User: What chemical problem does a binder face at this site on the Hpt domain-containing protein from a Bdellovibrionales bacterium?

Target sequence: MGDRLSFDRESFMSLIEGDKELFLSLLSLFEDDWPQLVEKIRTGLQKGDKQTVEAMAHRLKGNLRNFYANQAAQLAQQLEDSGKKGELDGKEPILNDLVVLLNQVQADLRLFLKEMN

Starting 64-residue minibinder: MDERLERLAERLARDREALKAMPREERKRVVQEYYEEFNDIAAGPDYLPPSARRFFLRLMASAP

This is the structural model for those sequences.
């Protein structure tokens, strides 16, 4: 059950202690932040800019850990490792998979927030 | 606690009144920058316990 969710609901609820205003703020920050990080990673993969791939994937991983979105964080880790090693060829499918998970995390967070009403 | 996180907390505390005085759009950009810095630090091998993570997230979320 928990392994099929985009984020660990129990851990996240425990982190925020049911604070709906904190949840709203974190969701807004997430929604505003992750698309820019993805595009910087994509551009870095296309241009061979390993430093940007490593740094932006690292930052995205940190963001995802605030929500306990472990599957998405694992893909961000793989992209960070690719940047660190300079092994960027063929990595755009990993980023595409991460985008799918990021959209799912965002949708699931919005639904969970609505359920708190 | 990580010295980088301590400095981040000090900067947020110091800047609180300035953040309140900013136009809303400028304040959002500044808070976003603090959030990005926190995420850079919190993604590293020195994980925060949940209580410390909650403290920083609340500090940034309740910045004006």
């Amino acid at each position: 059950m928990g392994d099929r969710l985009s984020f660990d609901r129990e851990s996240f609820m425990s982190l925020i202690e049911g604070d709906k205003e904190l949840f709203l703020s974190l969701l807004s920050l997430f929604e505003d932040d992750w698309p820019q990080l993805v595009e910087k990673i994509r551009t870095g993969l296309q241009k061979g800019d390993k430093q940007t791939v490593e740094a932006m994937a690292h930052r995205l991983k940190g963001n995802l850990r605030n929500f306990y979105a472990n599957q998405a964080a694992q893909l961000a880790q793989q992209l960070e490792d690719s940047g660190k090693k300079g092994e960027l060829d063929g990595k755009e499918p990993i980023l595409n998979d991460l985008v799918v998970l990021l959209n799912q995390v965002q949708a699931d967070l919005r639904l969970f927030l609505k359920e708190m009403n | 606690m990580d010295e980088r996180l301590e400095r981040l907390a000090e900067r947020l505390a110091r800047d609180r009144e300035a953040l309140k005085a900013m136009p809303r759009e400028e304040r959002k950009r500044v808070v976003q920058e603090y959030y990005e810095e926190f995420n850079d630090i919190a993604a590293g091998p020195d994980y925060l316990p949940p209580s410390a993570r909650r403290f920083f997230l609340r500090l940034m979320a309740s910045a004006p």

Reply: It must cover a greasy patch (L15, L22, L26, L29) while satisfying polar neighbours: acidic E17, D19 and D33, basic R59, K61 and R65, and the amides N63 and N66. The binder meets them mainly with helices 2 and 3. All structures and outcomes here come from computation, with no affinity measured.

User: What happens with E to D at position 36 and Y to D at position 47?

Reply: This mutant is predicted to bind far worse. On helix 2, the shorter D36 keeps the salt bridge to target R59, and loop position 47 stays off the target. Binder Y35 and D40 lose hydrogen bonds to target N63 and H58, hinting that the helix sits less well.

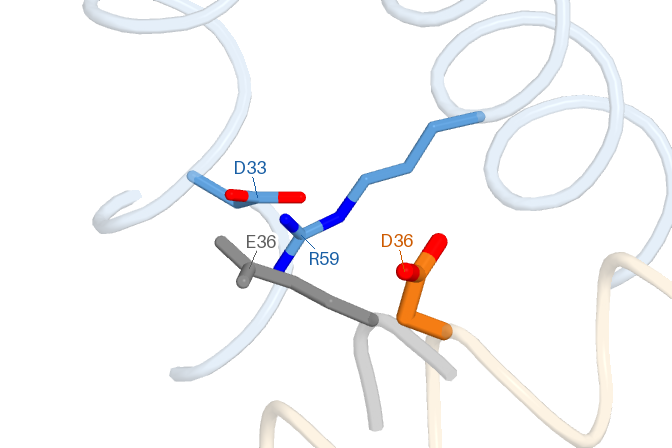
E to D at position 36 near target D33 and R59, with the old side chain gray, the new one orange and target residues blue. Each close-up shows one of several predicted models, with close polar atoms joined by dashes; the text follows the consensus of the predictions, so the two can differ.

User: And Y to M at position 47 with L to M at position 57?

Reply: The pair is expected to reduce affinity sharply. M47 only grazes target R65. On helix 3, M57 adds target L15 and L22 to leucine's contacts with L26 and N66, but binder Y35 and R53 lose their hydrogen bonds to N66. The wider greasy contact may not repay those losses.

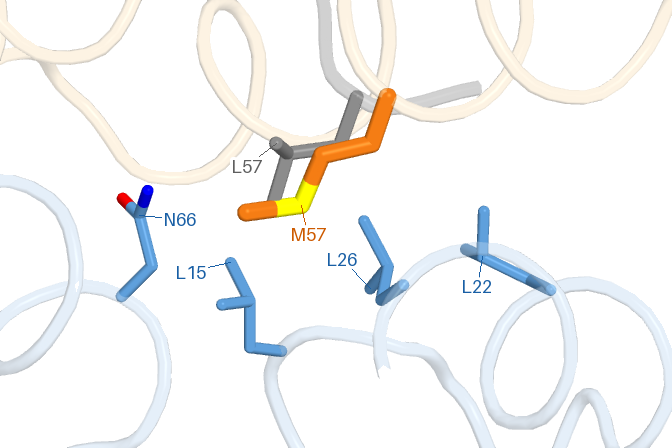
L to M at position 57, with target L15, L22, L26 and N66.

User: What about D to P at position 40 and Y to E at position 47?

Reply: That gives a much poorer predicted binder, with no reliable placement on the target. In the parent sequence, D40 forms a salt bridge with target R59 and a backbone hydrogen bond with H58. Proline removes the charge and may distort helix 2, though E47 could contribute.

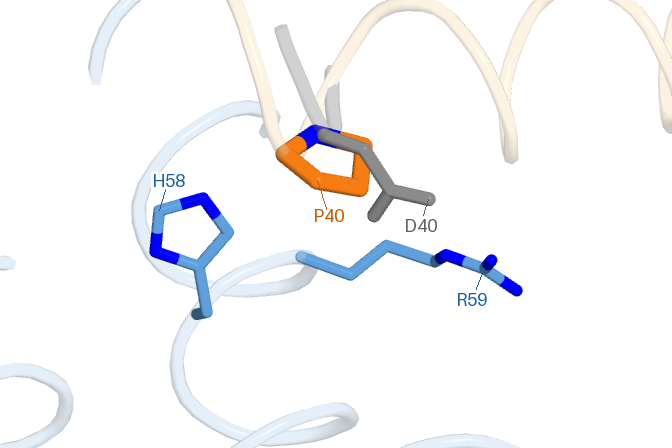
D to P at position 40, overlaid on the parent's pose beside target H58 and R59.

User: Suppose we make G to T at position 44 and R to G at position 54.

Reply: Predicted binding is worse. Binder R54 pairs with target E17 and hydrogen-bonds to the backbone of S14 and L15, which glycine has no side chain to do. In the loop, T44 loses glycine's faint contact with target H58 and R65.

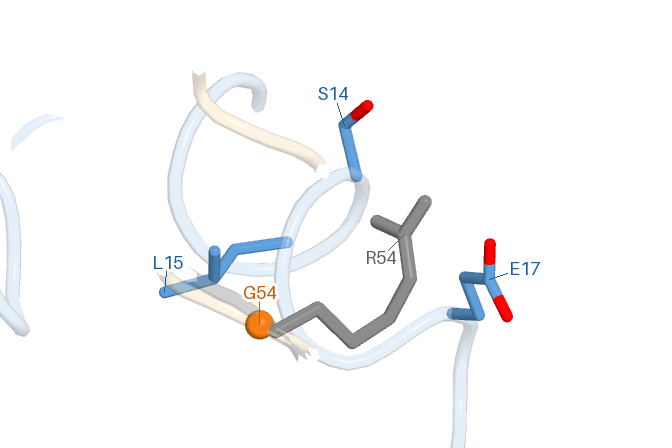
R to G at position 54, with target S14, L15 and E17.

User: How do D to E at position 40 and R to M at position 53 fare?

Reply: They are expected to reduce affinity greatly. E40 keeps the salt bridge to target R59, but its longer side chain lies against H58 instead. M53, on helix 3, still touches target L15 but lacks arginine's hydrogen bond to N66. These modest shifts don't explain so large a drop.

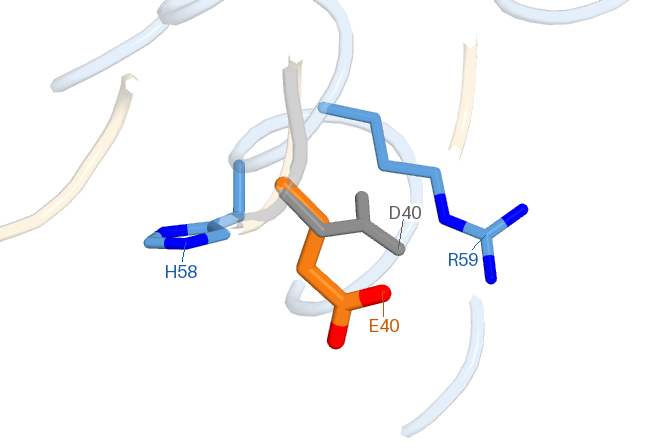
D to E at position 40, with target H58 and R59.

User: What of N to D at position 39 with L to F at position 57?

Reply: The mutant is predicted to bind much worse, and its position on the target is uncertain. Binder N39 normally nestles against target G62 and N63 and hydrogen-bonds to N66. Aspartate would put a charge there and remove a donor, but the simultaneous edit at 57 leaves the cause open.

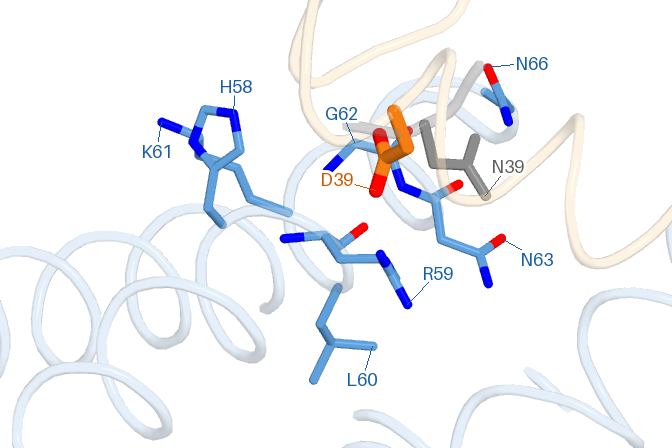
N to D at position 39, overlaid on the parent's pose near target R59, G62, N63 and N66.

User: And D to S at position 40 plus L to I at position 57?

Reply: This is a far poorer predicted binder. S40 keeps the backbone bond to target H58 but has no charge to pair with R59. The branched I57 retains target L26 and trades N66 for L22. Either change could matter.

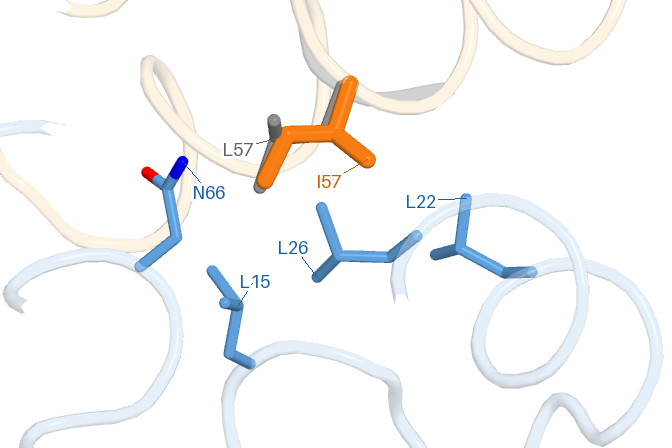
L to I at position 57, with target L15, L22, L26 and N66.

User: What if R to M at position 53 comes with L to F at position 57?

Reply: Together they are expected to enhance affinity, and this mutant becomes the parent sequence. M53 rests against target L15 and N66, giving up arginine's hydrogen bond. F57 keeps target L26 and N66 and reaches L22, while binder M60 now meets L29. Fuller nonpolar coverage of the leucines is a plausible reason. Both edits appeared in poor mutants, so their partners there, E40 and D39, become suspects.

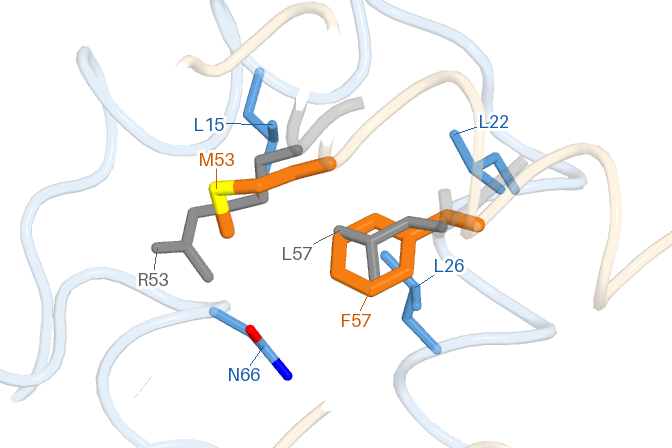
R to M at position 53 and L to F at position 57, with target L15, L22, L26 and N66.

User: From there, what do V to L at position 31 and D to Y at position 40 do?

Reply: The result is predicted to bind worse. L31, like valine, only brushes target L29. Y40 leans on target H58 but forfeits the salt bridge to R59, probably the more important change.

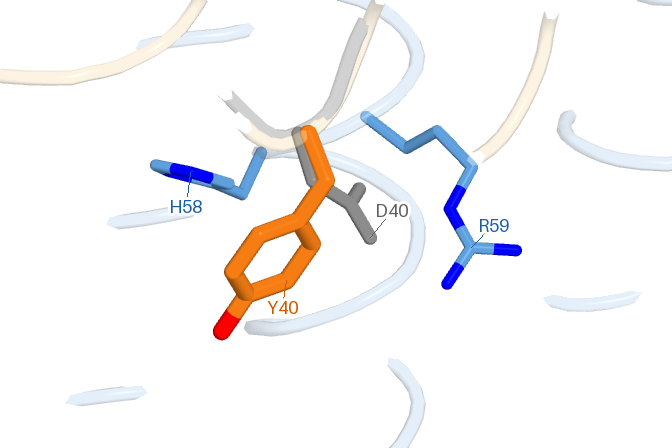
D to Y at position 40, with target H58 and R59.

User: How about A to L at position 43 and M to R at position 60?

Reply: Expected affinity falls steeply, and no dependable complex emerges. Binder A43, at the end of helix 2, sits close against target H58 and K61, where leucine may not fit. Arginine at 60 would also bring charge to the greasy target L29.

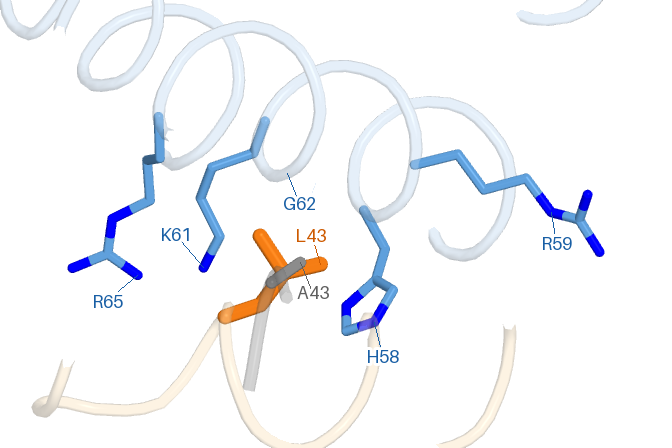
A to L at position 43, with target H58, R59, K61, G62 and R65.

User: And Y to R at position 47 with F to L at position 57?

Reply: Predicted binding is about unchanged, and the parent sequence stays. R47 touches target R65 as tyrosine does, despite their like charges. L57 keeps target L26 but loses L22 and N66, while binder Y35 regains a hydrogen bond to N66. The ring at 57 therefore seems dispensable in this combination.

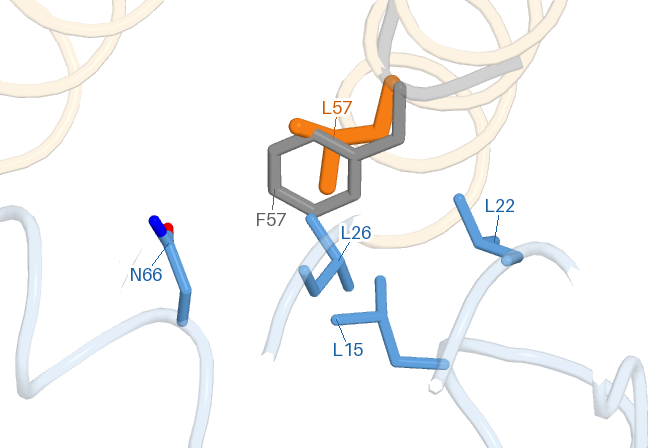
F to L at position 57, with target L15, L22, L26 and N66.

User: What follows from N to E at position 39 and M to I at position 53?

Reply: A much poorer predicted binder. E39 hydrogen-bonds to target N63 instead of N66 and brings negative charge near D33. I53 keeps target L15 but loses N66. Repulsion and looser contact with N66 are both plausible costs.

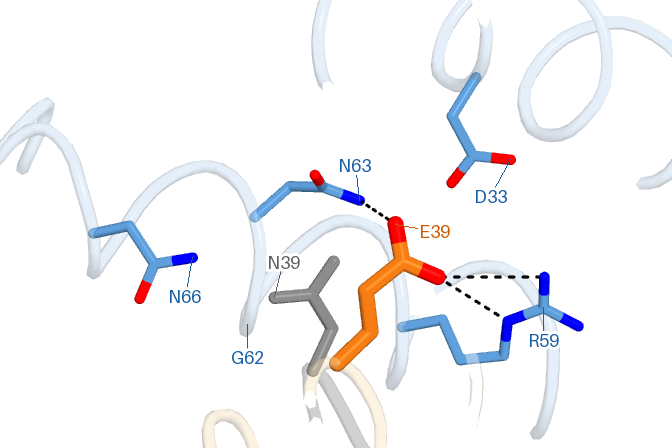
N to E at position 39, with target D33, R59, G62, N63 and N66.

User: Consider A to K at position 42 and A to S at position 43.

Reply: This pair is predicted to bind far worse. K42 hydrogen-bonds to target N66 and the G62 backbone, but the backbone bonds from binder 42 and 44 to target R65 vanish. S43 loses alanine's backbone bond to target K61. Larger side chains may hold this helix end away from the target.

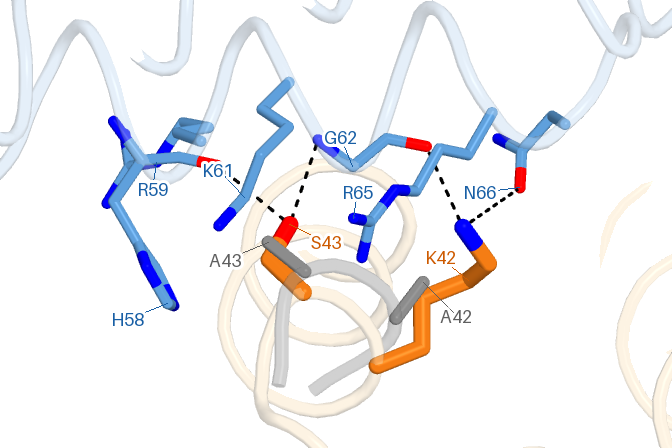
A to K at position 42 and A to S at position 43, with target H58, K61, G62, R65 and N66.

User: What about E to D at position 36 with D to L at position 40?

Reply: A large reduction in affinity is expected. D36 keeps its salt bridge to target R59 but loses glutamate's hydrogen bond to Q36. L40 touches R59 without balancing its charge, leaving that arginine one acidic partner instead of two.

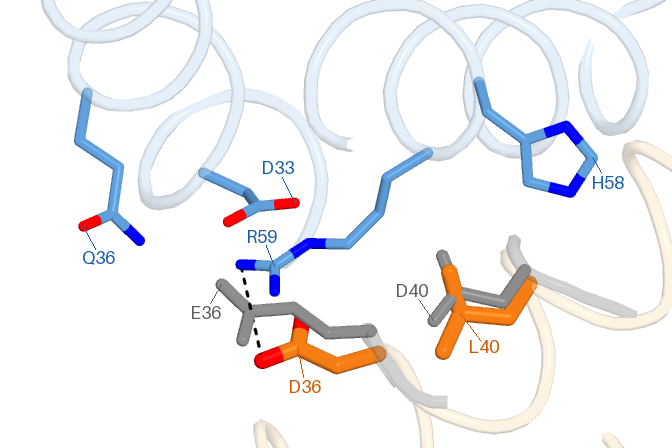
E to D at position 36 and D to L at position 40, with target D33, Q36, H58 and R59.

User: And K to Q at position 28 with R to Y at position 54?

Reply: The mutant is a poorer predicted binder. Q28 loses only a marginal contact with target D32. Y54 spreads over target L15, I16, E17 and L22, but arginine's backbone bonds go, and both binder 54 and R58 lose salt bridges to E17. This loop seems to favor charged hydrogen-bond donors over bulk.

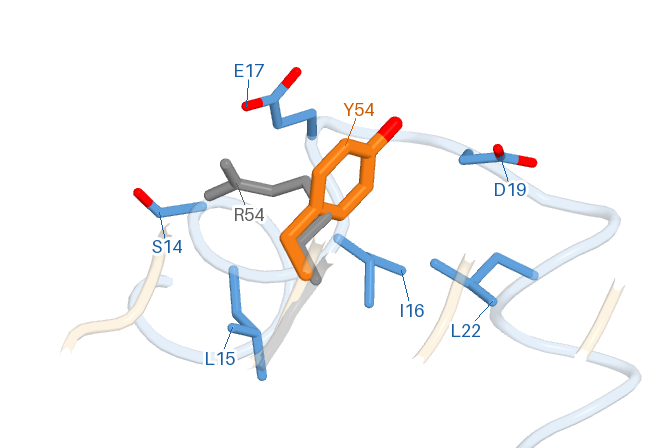
R to Y at position 54, with target S14, L15, I16, E17, D19 and L22.

User: How do Q to M at position 32 and A to G at position 43 fare?

Reply: This mutant is predicted to bind better and becomes the parent sequence. On helix 2, M32 exchanges a hydrogen bond to target D33 for contact along L29, D32 and D33. G43 makes backbone bonds to both target H58 and K61, and binder A42 settles against G62. Methionine may extend the greasy coverage while glycine allows a closer approach, though their contributions cannot be separated.

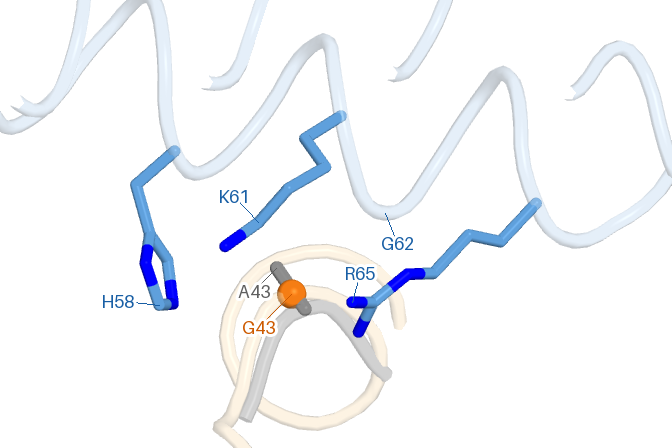
A to G at position 43, with target H58, K61, G62 and R65.

User: What happens with E to Q at position 36 and F to H at position 38?

Reply: Predicted binding is far worse, with no trustworthy binding geometry. Glutamine cannot form binder E36's salt bridge to target R59. F38 hardly reaches target N66, so histidine might instead disturb the binder's own packing.

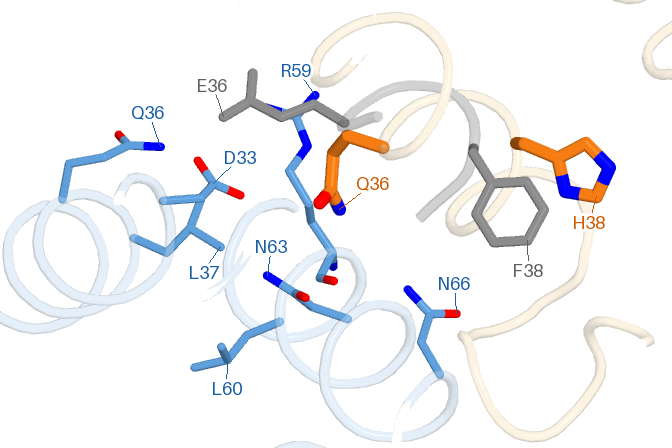
E to Q at position 36 and F to H at position 38, overlaid on the parent's pose near target D33, R59, N63 and N66.

User: And N to P at position 39 with R to T at position 54?

Reply: They are expected to reduce affinity severely, and the binder's placement is again uncertain. Proline removes the amide that bonds to target N66 and probably strains helix 2. Threonine is short and uncharged, a poor substitute for arginine beside target E17.

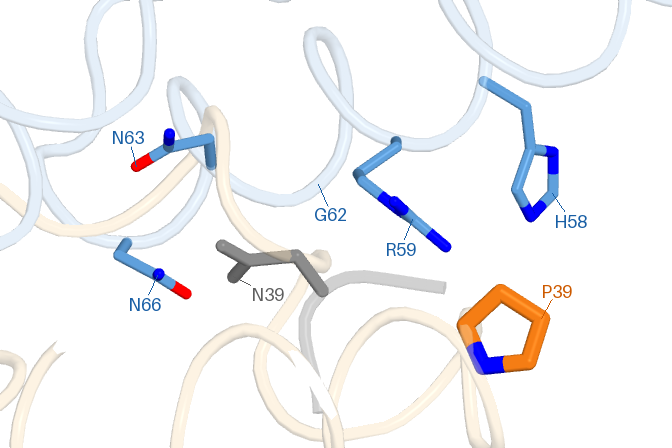
N to P at position 39, overlaid on the parent's pose near target H58, R59, G62, N63 and N66.

User: Which design comes out best, and what does this target want?

Reply: The best carries M32, G43, M53 and F57. It is predicted to bind far better than the start, with a confidently modelled interface.

Final sequence: MDERLERLAERLARDREALKAMPREERKRVVMEYYEEFNDIAGGPDYLPPSAMRFFFRLMASAP

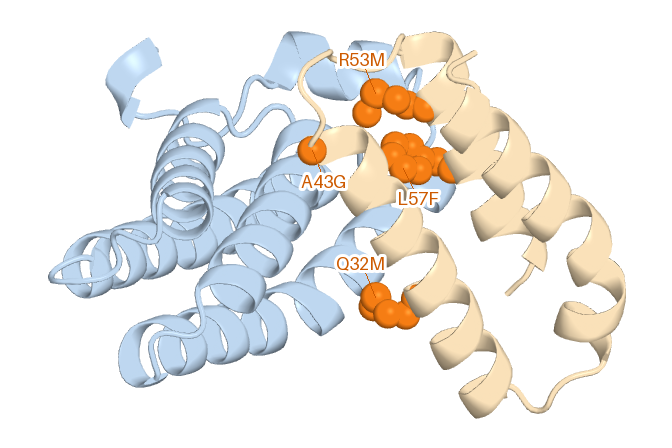
The final complex, with the target pale blue, the binder pale orange and side chains that differ from the start as orange spheres.

The predictions favor nonpolar side chains at binder 32, 53, 57 and 60 over the target's leucines, with some latitude at 57. Around them, they favor keeping binder Y35 and N39 bonded to target N63 and N66, E36 and D40 paired with target R59, and R54 and R58 facing target E17 and D19. Small residues at binder 42 to 44 appear to let the backbone reach target H58, K61 and R65.

They disfavor proline in helix 2, acids at 39, larger side chains at 42 and 43, and replacing the residues at 36, 40 or 54, even where an acid stays an acid. Since every mutant carries two edits, each single-position preference remains an inference.